# Side-chain substitutions in a nanobody against the toxin CcdB

The surface of CcdB covered by this nanobody combined a largely hydrophobic patch, centred on β-strands, with a polar rim of loops and short helices. All structures were models, and computation rather than experiment decided whether a change strengthened, weakened or maintained binding.

Target sequence: MKQFAVYKNKSRNKQAYPYFIDVQADMLAHLNTRLVMPLTPKANSNSQVKALTPVITIEQADYIVLATMITTTDVKNLKAEDAVMDASHLRDPLVSAIDMMILGI

Starting nanobody: EVQLVESGGGVVQPGRSLRLSCAASGFTFSGYAMHWVRQAPGKGLEWIGNILLGGLTGYNPSLKSLVTISRDDSTNTLYLQMNSLRAEDTAIYYCARESGDFFDFDYWGKGTLVTVSS

The predicted pose of the binder on its target:
């Protein structure tokens, strides 16, 4: 488990959210939960708020990160075999989305 | 108690349009992402689409040109507009509330049957 790791979603909602991203700081890795955000295909959505929906490209398809749907999940849901990429290069837009939700900046 | 009640189903001719409603009660409707899902006879569940807080929608790509999801938070009602209906759109249509961790649906309606027949 690492901050900005992207996982394939195998849950019942995988058609809505094919992936999710771990956004929790690695210093908090001792907790039994992680903060995650779902990803939905950009082509399948009417996305209109770009600051709150950073874009990630996975296997040549674009997905938006639904930052306002940030939640906690049990660490058992973050399986190494489901990890598909490291999105740490998107740290700045992801942190910016969190700042927008919390601070309004 | 959380309740979701679908309505608006029935028999409709091919090529026609139909609007389904889902009346929600027992929870703060405006705080939840809501989904439409259908099940055709003899088939598994097929996700139609969702609508999030703030009105962002997402759709199954196979249905995107045929459906529109909307919500009215003042009346606690979720809507599904379906256009150019075909025989393969015959199904039980369910509304579902997304769980707080987005991985599942924690409450379902009983469904409303739509039959597309000439």
């Amino acid at each position: 488990m690492k901050q900005f790791a992207v996982y394939k979603n195998k849950s019942r909602n995988k058609q809505a959210y094919p992936y999710f991203i771990d956004v929790q700081a690695d210093m908090l890795a001792h907790l039994n939960t992680r903060l995650v955000m779902p990803l939905t295909p950009k082509a399948n959505s009417n996305s209109q708020v770009k600051a709150l929906t950073p874009v990630i490209t996975i296997e040549q398809a674009d997905y938006i990160v639904l930052a306002t749907m940030i939640t906690t999940t049990d660490v058992k849901n973050l399986k190494a075999e489901d990890a598909v990429m490291d999105a740490s290069h998107l740290r700045d837009p992801l942190v910016s989305a969190i700042d927008m939700m919390i601070l309004g900046i | 108690e959380v309740q979701l009640v679908e309505s608006g189903g029935g028999v409709v001719q091919p090529g026609r349009s139909l609007r389904l409603s889902c009346a929600a009660s027992g929870f703060t409707f405006s705080g939840y992402a809501m989904h439409w899902v259908r099940q055709a006879p003899g088939k598994g569940l097929e996700w139609i689409g969702n609508i999030l807080l703030g009105g962002l929608t997402g759709y199954n790509p196979s249905l995107k040109s045929l459906v529109t999801i909307s919500r009215d938070d003042s009346t606690n009602t979720l809507y599904l507009q379906m256009n150019s209906l075909r025989a393969e759109d015959t199904a039980i249509y369910y509304c579902a509330r997304e769980s707080g961790d987005f991985f599942d649906f924690d409450y379902w309606g009983k469904g409303t049957l739509v039959t597309v027949s000439s």

Numbering is sequential along each chain, not by an antibody scheme. Each step applied the binder substitutions in its heading to the parent, the best design so far, and was judged against it.

## Step 1: tyrosine in place of Leu52, threonine in place of Leu56, leucine in place of Thr57

In CDR2, Leu52 had touched target Leu66 and Met69, while Leu56 lay against target Asn46 and Thr57 hydrogen-bonded to it. The variant was predicted to bind far worse. No reliable pose emerged to explain why.

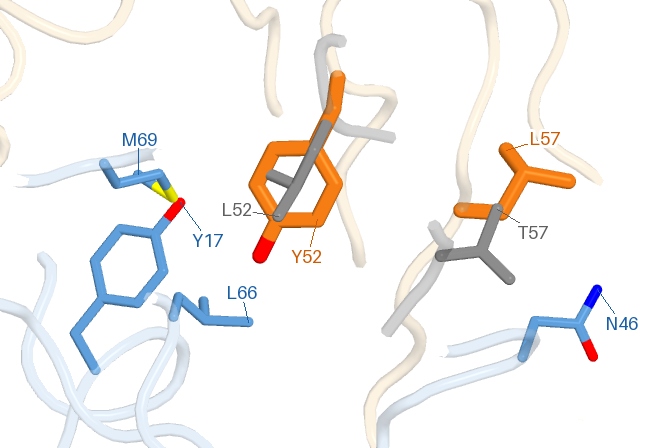
Tyrosine in place of Leu52 and leucine in place of Thr57 near target Asn46 and Leu66 (old side chains gray, new orange, target blue). These views use one predicted model apiece and draw its polar contacts as dashes; the text follows the consensus of the predictions, so the two can differ.

## Step 2: isoleucine in place of Thr57, threonine in place of Phe103, proline in place of Asp104

Thr57 had bonded to target Asn46; in CDR3, Phe103 had touched target Phe20 and Thr73, and Asp104 target Arg12. These substitutions were predicted to impair binding greatly. The pose was uncertain, but proline may have distorted the loop.

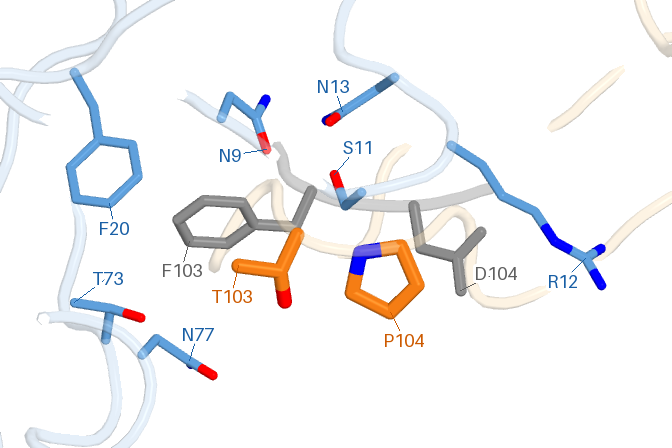
Threonine in place of Phe103 and proline in place of Asp104 near target Arg12 and Phe20.

## Step 3: isoleucine in place of Leu52, tyrosine in place of Leu56, leucine in place of Phe102

CDR3's Phe102 had nestled among target Tyr17, Phe20, Val36, Met37, Pro38, Met69 and Thr71. This was a far poorer predicted binder. Ile52 preserved leucine's contacts, but Tyr56 only grazed the target, and Leu102 reached just Pro38, Met69 and Thr71 of that patch, probably underfilling it.

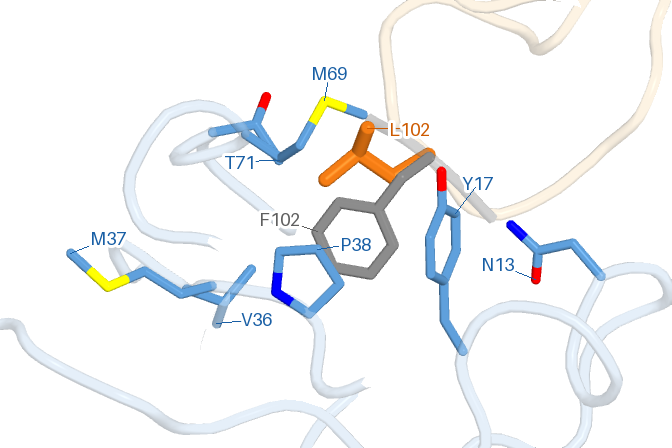
Leucine in place of Phe102 near target Tyr17 and Pro38.

## Step 4: histidine in place of Gly55, tryptophan in place of Tyr59, leucine in place of Asp101

Gly55 and Asp101 had made little contact, while CDR2's Tyr59 had paired backbones with target Asn44. The variant was predicted to bind more weakly. Trp59 kept that bond and added packing, but hydrogen bonds from binder Lys64 to target Ala43 and binder Phe103 to target Asn13 disappeared, perhaps outweighing the gain.

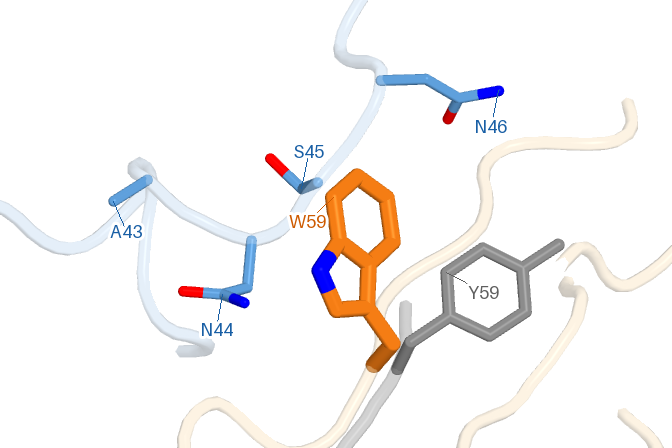
Tryptophan in place of Tyr59 near target Asn44 and Ser45.

## Step 5: leucine in place of Phe102, glutamate in place of Asp104, methionine in place of Phe105

Phe102 had covered the hydrophobic patch, while Asp104 and Phe105 had rested on target Arg12 and Asn13, respectively. The result was inferior by the score. Leu102 packed only against target Pro38 and Thr71, and the other two lost their packing, suggesting a looser CDR3.

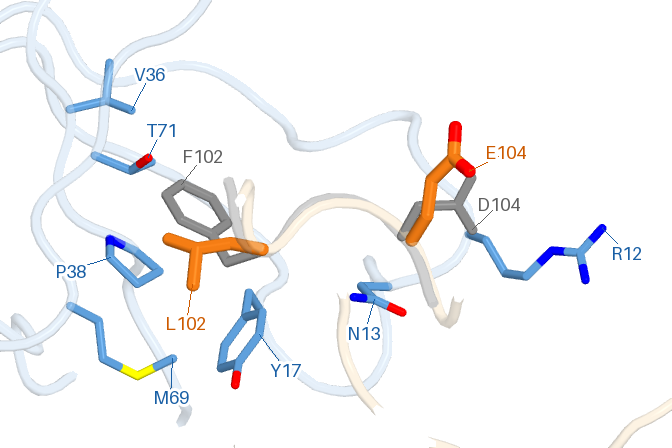
Leucine in place of Phe102 and glutamate in place of Asp104 near target Arg12 and Pro38.

## Step 6: asparagine in place of Leu52, arginine in place of Phe103, glycine in place of Asp104

The old residues had contacted target Leu66, Phe20 and Arg12, respectively. Predicted binding was far weaker. Arg103 still engaged target Ser11, but Asn52 scarcely reached target Met69. A polar amide probably suited that greasy spot poorly, and glycine may have slackened CDR3.

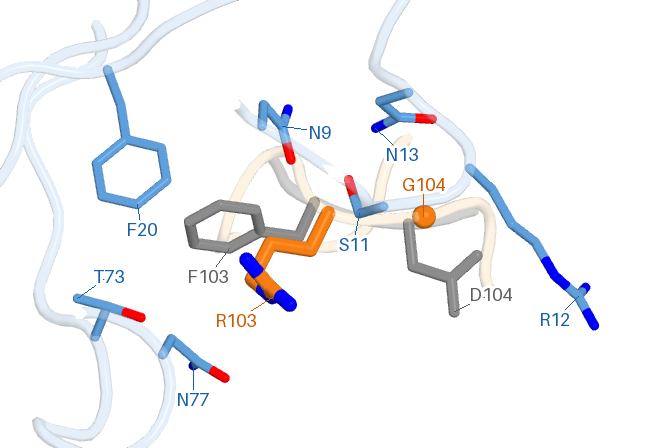
Arginine in place of Phe103 and glycine in place of Asp104 near target Ser11 and Arg12.

## Step 7: leucine in place of Phe102 and Phe105, glycine in place of Phe103

These rings had spanned the target from the hydrophobic patch to Asn13. Their removal was predicted to impair binding severely. No dependable pose remained, plausibly because so much packing surface was gone.

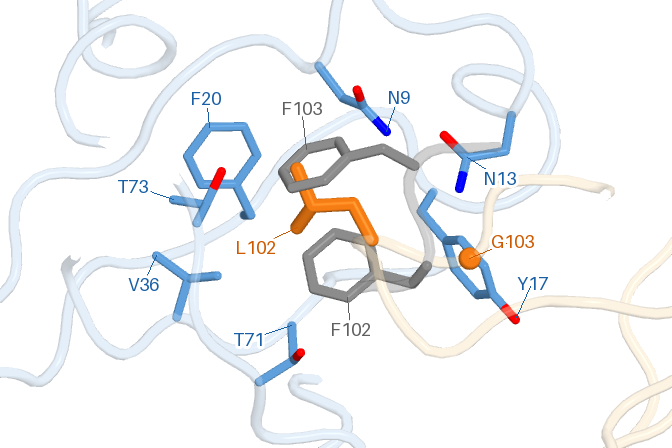
Leucine in place of Phe102 and glycine in place of Phe103 near target Tyr17 and Phe20.

## Step 8: phenylalanine in place of Leu52, serine in place of Glu98, tyrosine in place of Phe103

CDR3's Glu98 had hydrogen-bonded to target Tyr17, while Leu52 and Phe103 had met target Leu66 and Phe20. The design was far inferior by the score. Its pose was unresolved, though serine may have been too short to keep glutamate's bond.

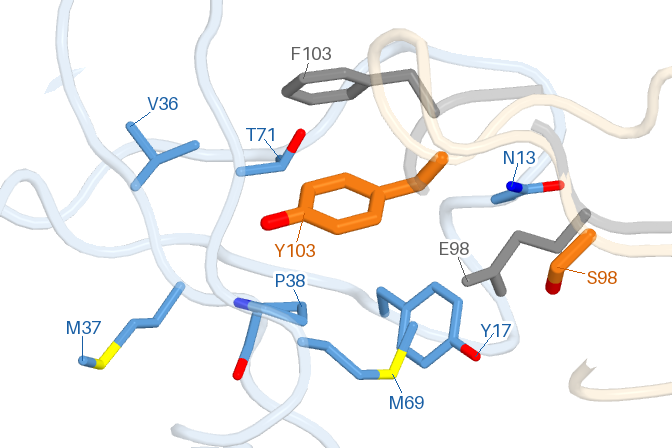
Tyrosine in place of Phe103 and serine in place of Glu98, with target Asn13 and Tyr17.

## Step 9: isoleucine in place of Leu56, proline in place of Phe102, leucine in place of Phe103

Leu56 had touched target Ser47, and both phenylalanines had made backbone hydrogen bonds to target Asn13. The variant was predicted to bind much worse and could not be placed reliably. Proline, lacking both an aromatic ring and a backbone NH, was a plausible cause.

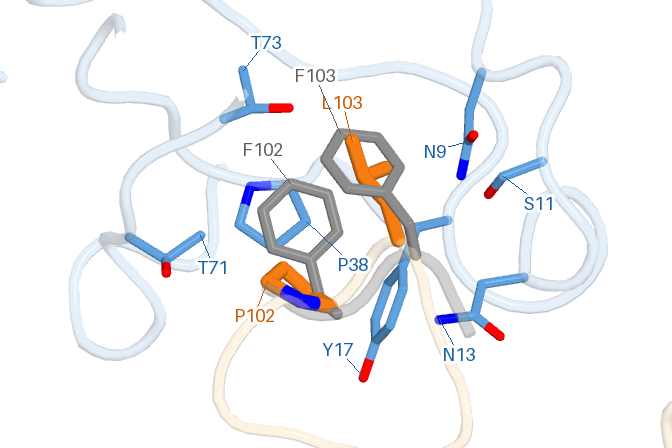
Proline in place of Phe102 and leucine in place of Phe103 near target Asn13 and Tyr17.

## Step 10: isoleucine in place of Leu52, arginine in place of Phe103, glutamate in place of Asp104

Leu52 had lain against target Leu66 and Met69, Phe103 against target Phe20 and Thr73, and Asp104 against target Arg12. This design was predicted to bind better and became the parent.

Ile52 retained both hydrophobic partners, Arg103 hydrogen-bonded to target Thr73, and Glu104 only brushed target Asn13. The new bond may have helped, although arginine had not sufficed with different companions in step 6.

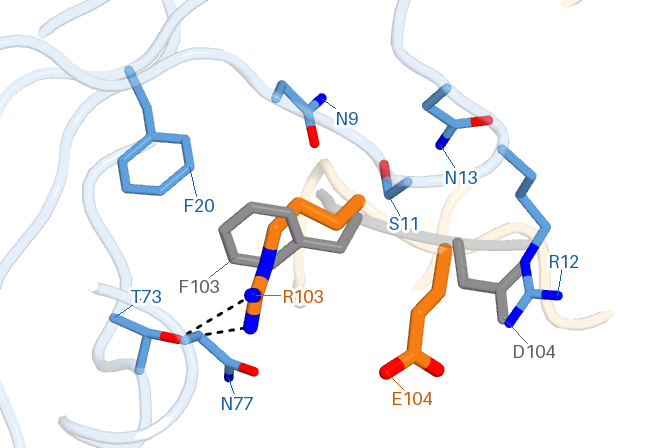
Arginine in place of Phe103 and glutamate in place of Asp104 near target Asn13 and Thr73.

## Step 11: leucine in place of Ile52, Phe102 and Arg103

Ile52 and Phe102 had supplied hydrophobic packing, and Arg103 the bond to target Thr73. The result was a much poorer predicted binder, with no trustworthy pose. Losing ring and bond together probably left CDR3 poorly anchored.

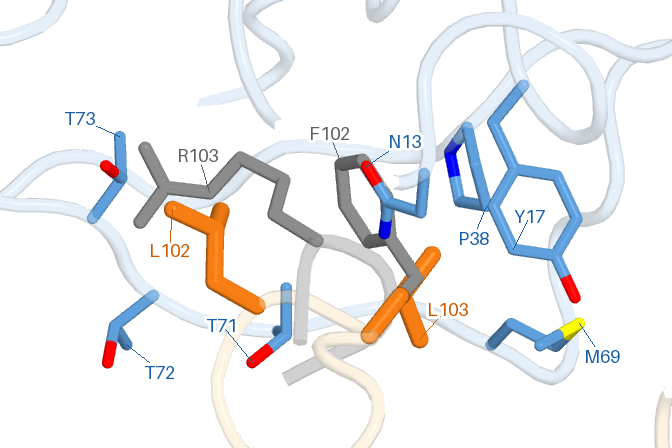
Leucine in place of Phe102 and Arg103 near target Pro38 and Thr73.

## Step 12: aspartate in place of Gly58, alanine in place of Phe102, serine in place of Phe105

Gly58 had skimmed target Asn44 and Ser45, while the rings had covered the patch and target Asn13. The variant was predicted to bind far more weakly. Its placement was uncertain, but alanine presumably left the patch mostly bare.

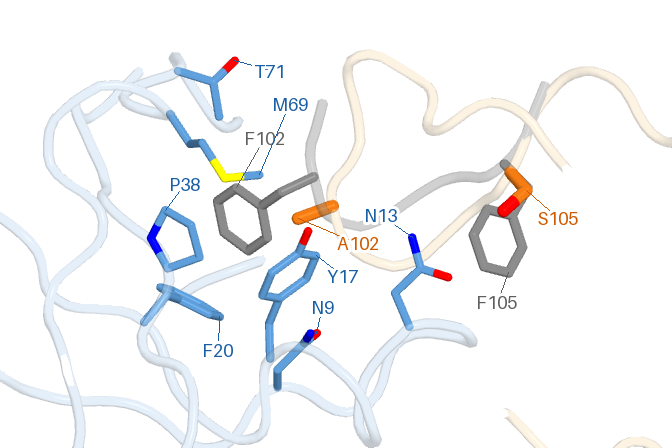
Alanine in place of Phe102 and serine in place of Phe105, overlaid on the parent's pose near target Asn13 and Phe20.

## Step 13: leucine in place of Phe102, phenylalanine in place of Arg103, alanine in place of Glu104

Phe102 had occupied the patch and Arg103 had bonded to target Thr73, whereas Glu104 had made little contact. The design was far inferior by the score and lacked a convincing pose. A ring at 103 apparently could not stand in for one at 102.

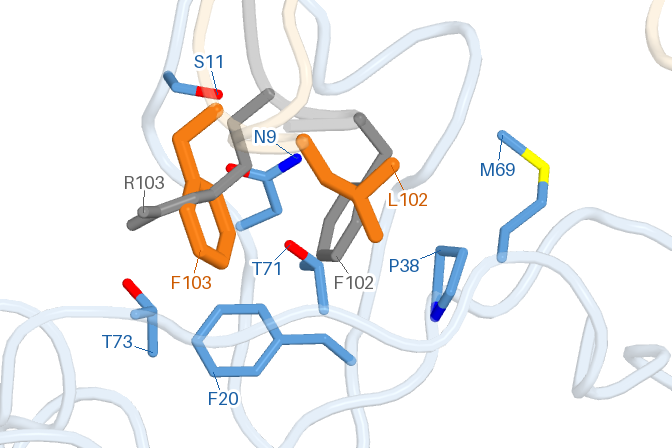
Leucine in place of Phe102 and phenylalanine in place of Arg103 near target Phe20 and Thr73.

## Step 14: threonine in place of Asn50, serine in place of Thr57, arginine in place of Phe102

Asn50 had hydrogen-bonded to target Tyr17, which Phe102 also touched, and Thr57 to target Asn46. The changes were predicted to impair binding sharply. Ser57 kept its backbone pairing, but Thr50 lost its bond. Arg102 missed target Val36 and Pro38, and burying its charge was probably costly.

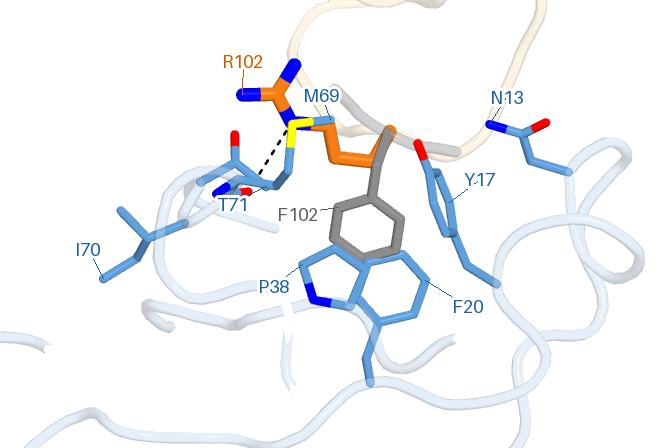
Arginine in place of Phe102 near target Tyr17 and Met69.

## Step 15: leucine in place of Ile52 and Phe105, phenylalanine in place of Arg103

Ile52 had contacted target Leu66, Arg103 target Thr73, and Phe105 target Asn13. Predicted binding was essentially unchanged, so the parent stayed. Both leucines preserved the packing, while Phe103 regained target Asn9 and Phe20, perhaps offsetting arginine's lost hydrogen bond.

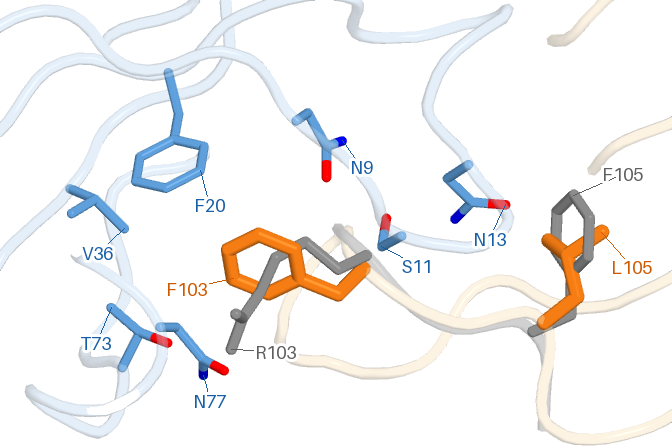
Phenylalanine in place of Arg103 and leucine in place of Phe105 near target Asn13 and Phe20.

## Step 16: phenylalanine in place of Thr57, serine in place of Gly58, threonine in place of Phe105

Thr57 had paired backbones with target Asn46, Gly58 had hardly reached target Ser45, and Phe105 had leaned on target Asn13. The variant was predicted to bind more tightly and became the parent.

Phe57 kept the pairing and added packing against target Asn46, Ser58 settled onto target Ser45, and Thr105 hydrogen-bonded to target Asn13. Small hydroxyl side chains plausibly suited the polar rim, though no substitution was tested alone.

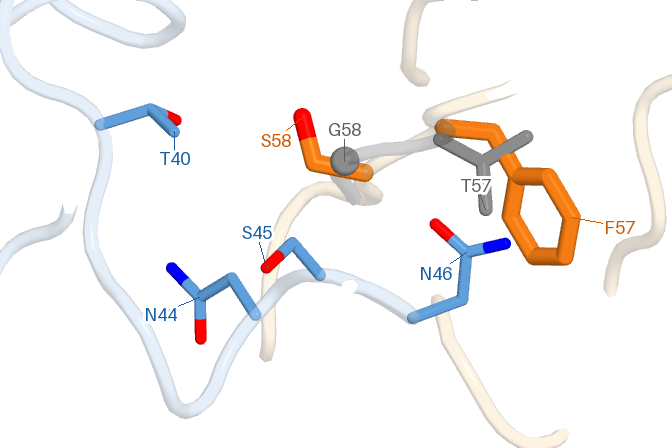
Phenylalanine in place of Thr57 and serine in place of Gly58 near target Ser45 and Asn46.

## Step 17: leucine in place of Ile52, arginine in place of Phe102, lysine in place of Arg103

Ile52 and Phe102 had held their hydrophobic sites, and Arg103 had bonded to target Thr73 and the backbone of target Thr72. The variant was predicted to bind far worse. No credible pose emerged, and charge in the patch was again a likely liability.

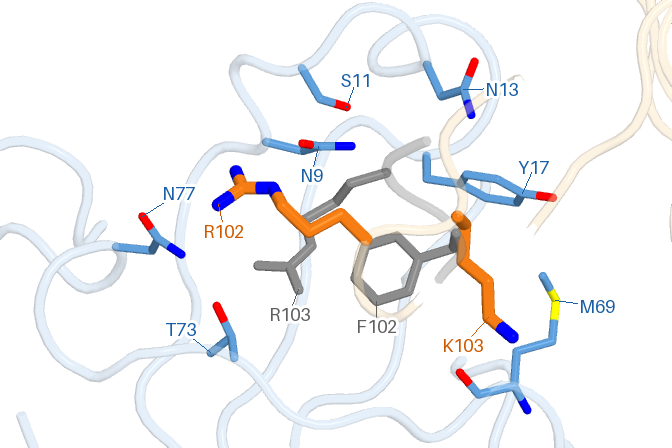
Arginine in place of Phe102 and lysine in place of Arg103, overlaid on the parent's pose near target Tyr17 and Thr73.

## The final design and what CcdB favored

The best design came from step 16 and carried Ile52, Phe57, Ser58, Arg103, Glu104 and Thr105. It was predicted to bind far better than the starting nanobody.

Final sequence: EVQLVESGGGVVQPGRSLRLSCAASGFTFSGYAMHWVRQAPGKGLEWIGNIILGGLFSYNPSLKSLVTISRDDSTNTLYLQMNSLRAEDTAIYYCARESGDFRETDYWGKGTLVTVSS

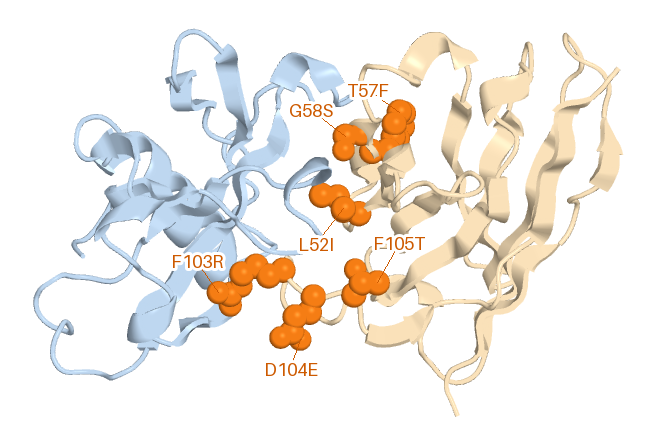
The final complex, with the target pale blue, the binder pale orange and the changed side chains as orange spheres.

The predictions favored phenylalanine at binder position 102, against target Tyr17, Phe20, Val36 and Pro38. Every variant lacking it fared worse, although each carried other substitutions too. They also favored leucine or isoleucine at 52, against target Leu66 and Met69, and retaining binder Asn50 and Glu98 as hydrogen-bond partners for target Tyr17.

The rim allowed more choice. Binder position 103 accepted arginine or phenylalanine, and the best combination had phenylalanine at 57 and small hydroxyl residues at 58 and 105, with CDR2's backbone bonded to target Asn44 and Asn46. The choices to avoid, by these predictions, were a polar or aromatic residue at 52, glycine or proline at 102 to 104, and above all a smaller or charged side chain at 102.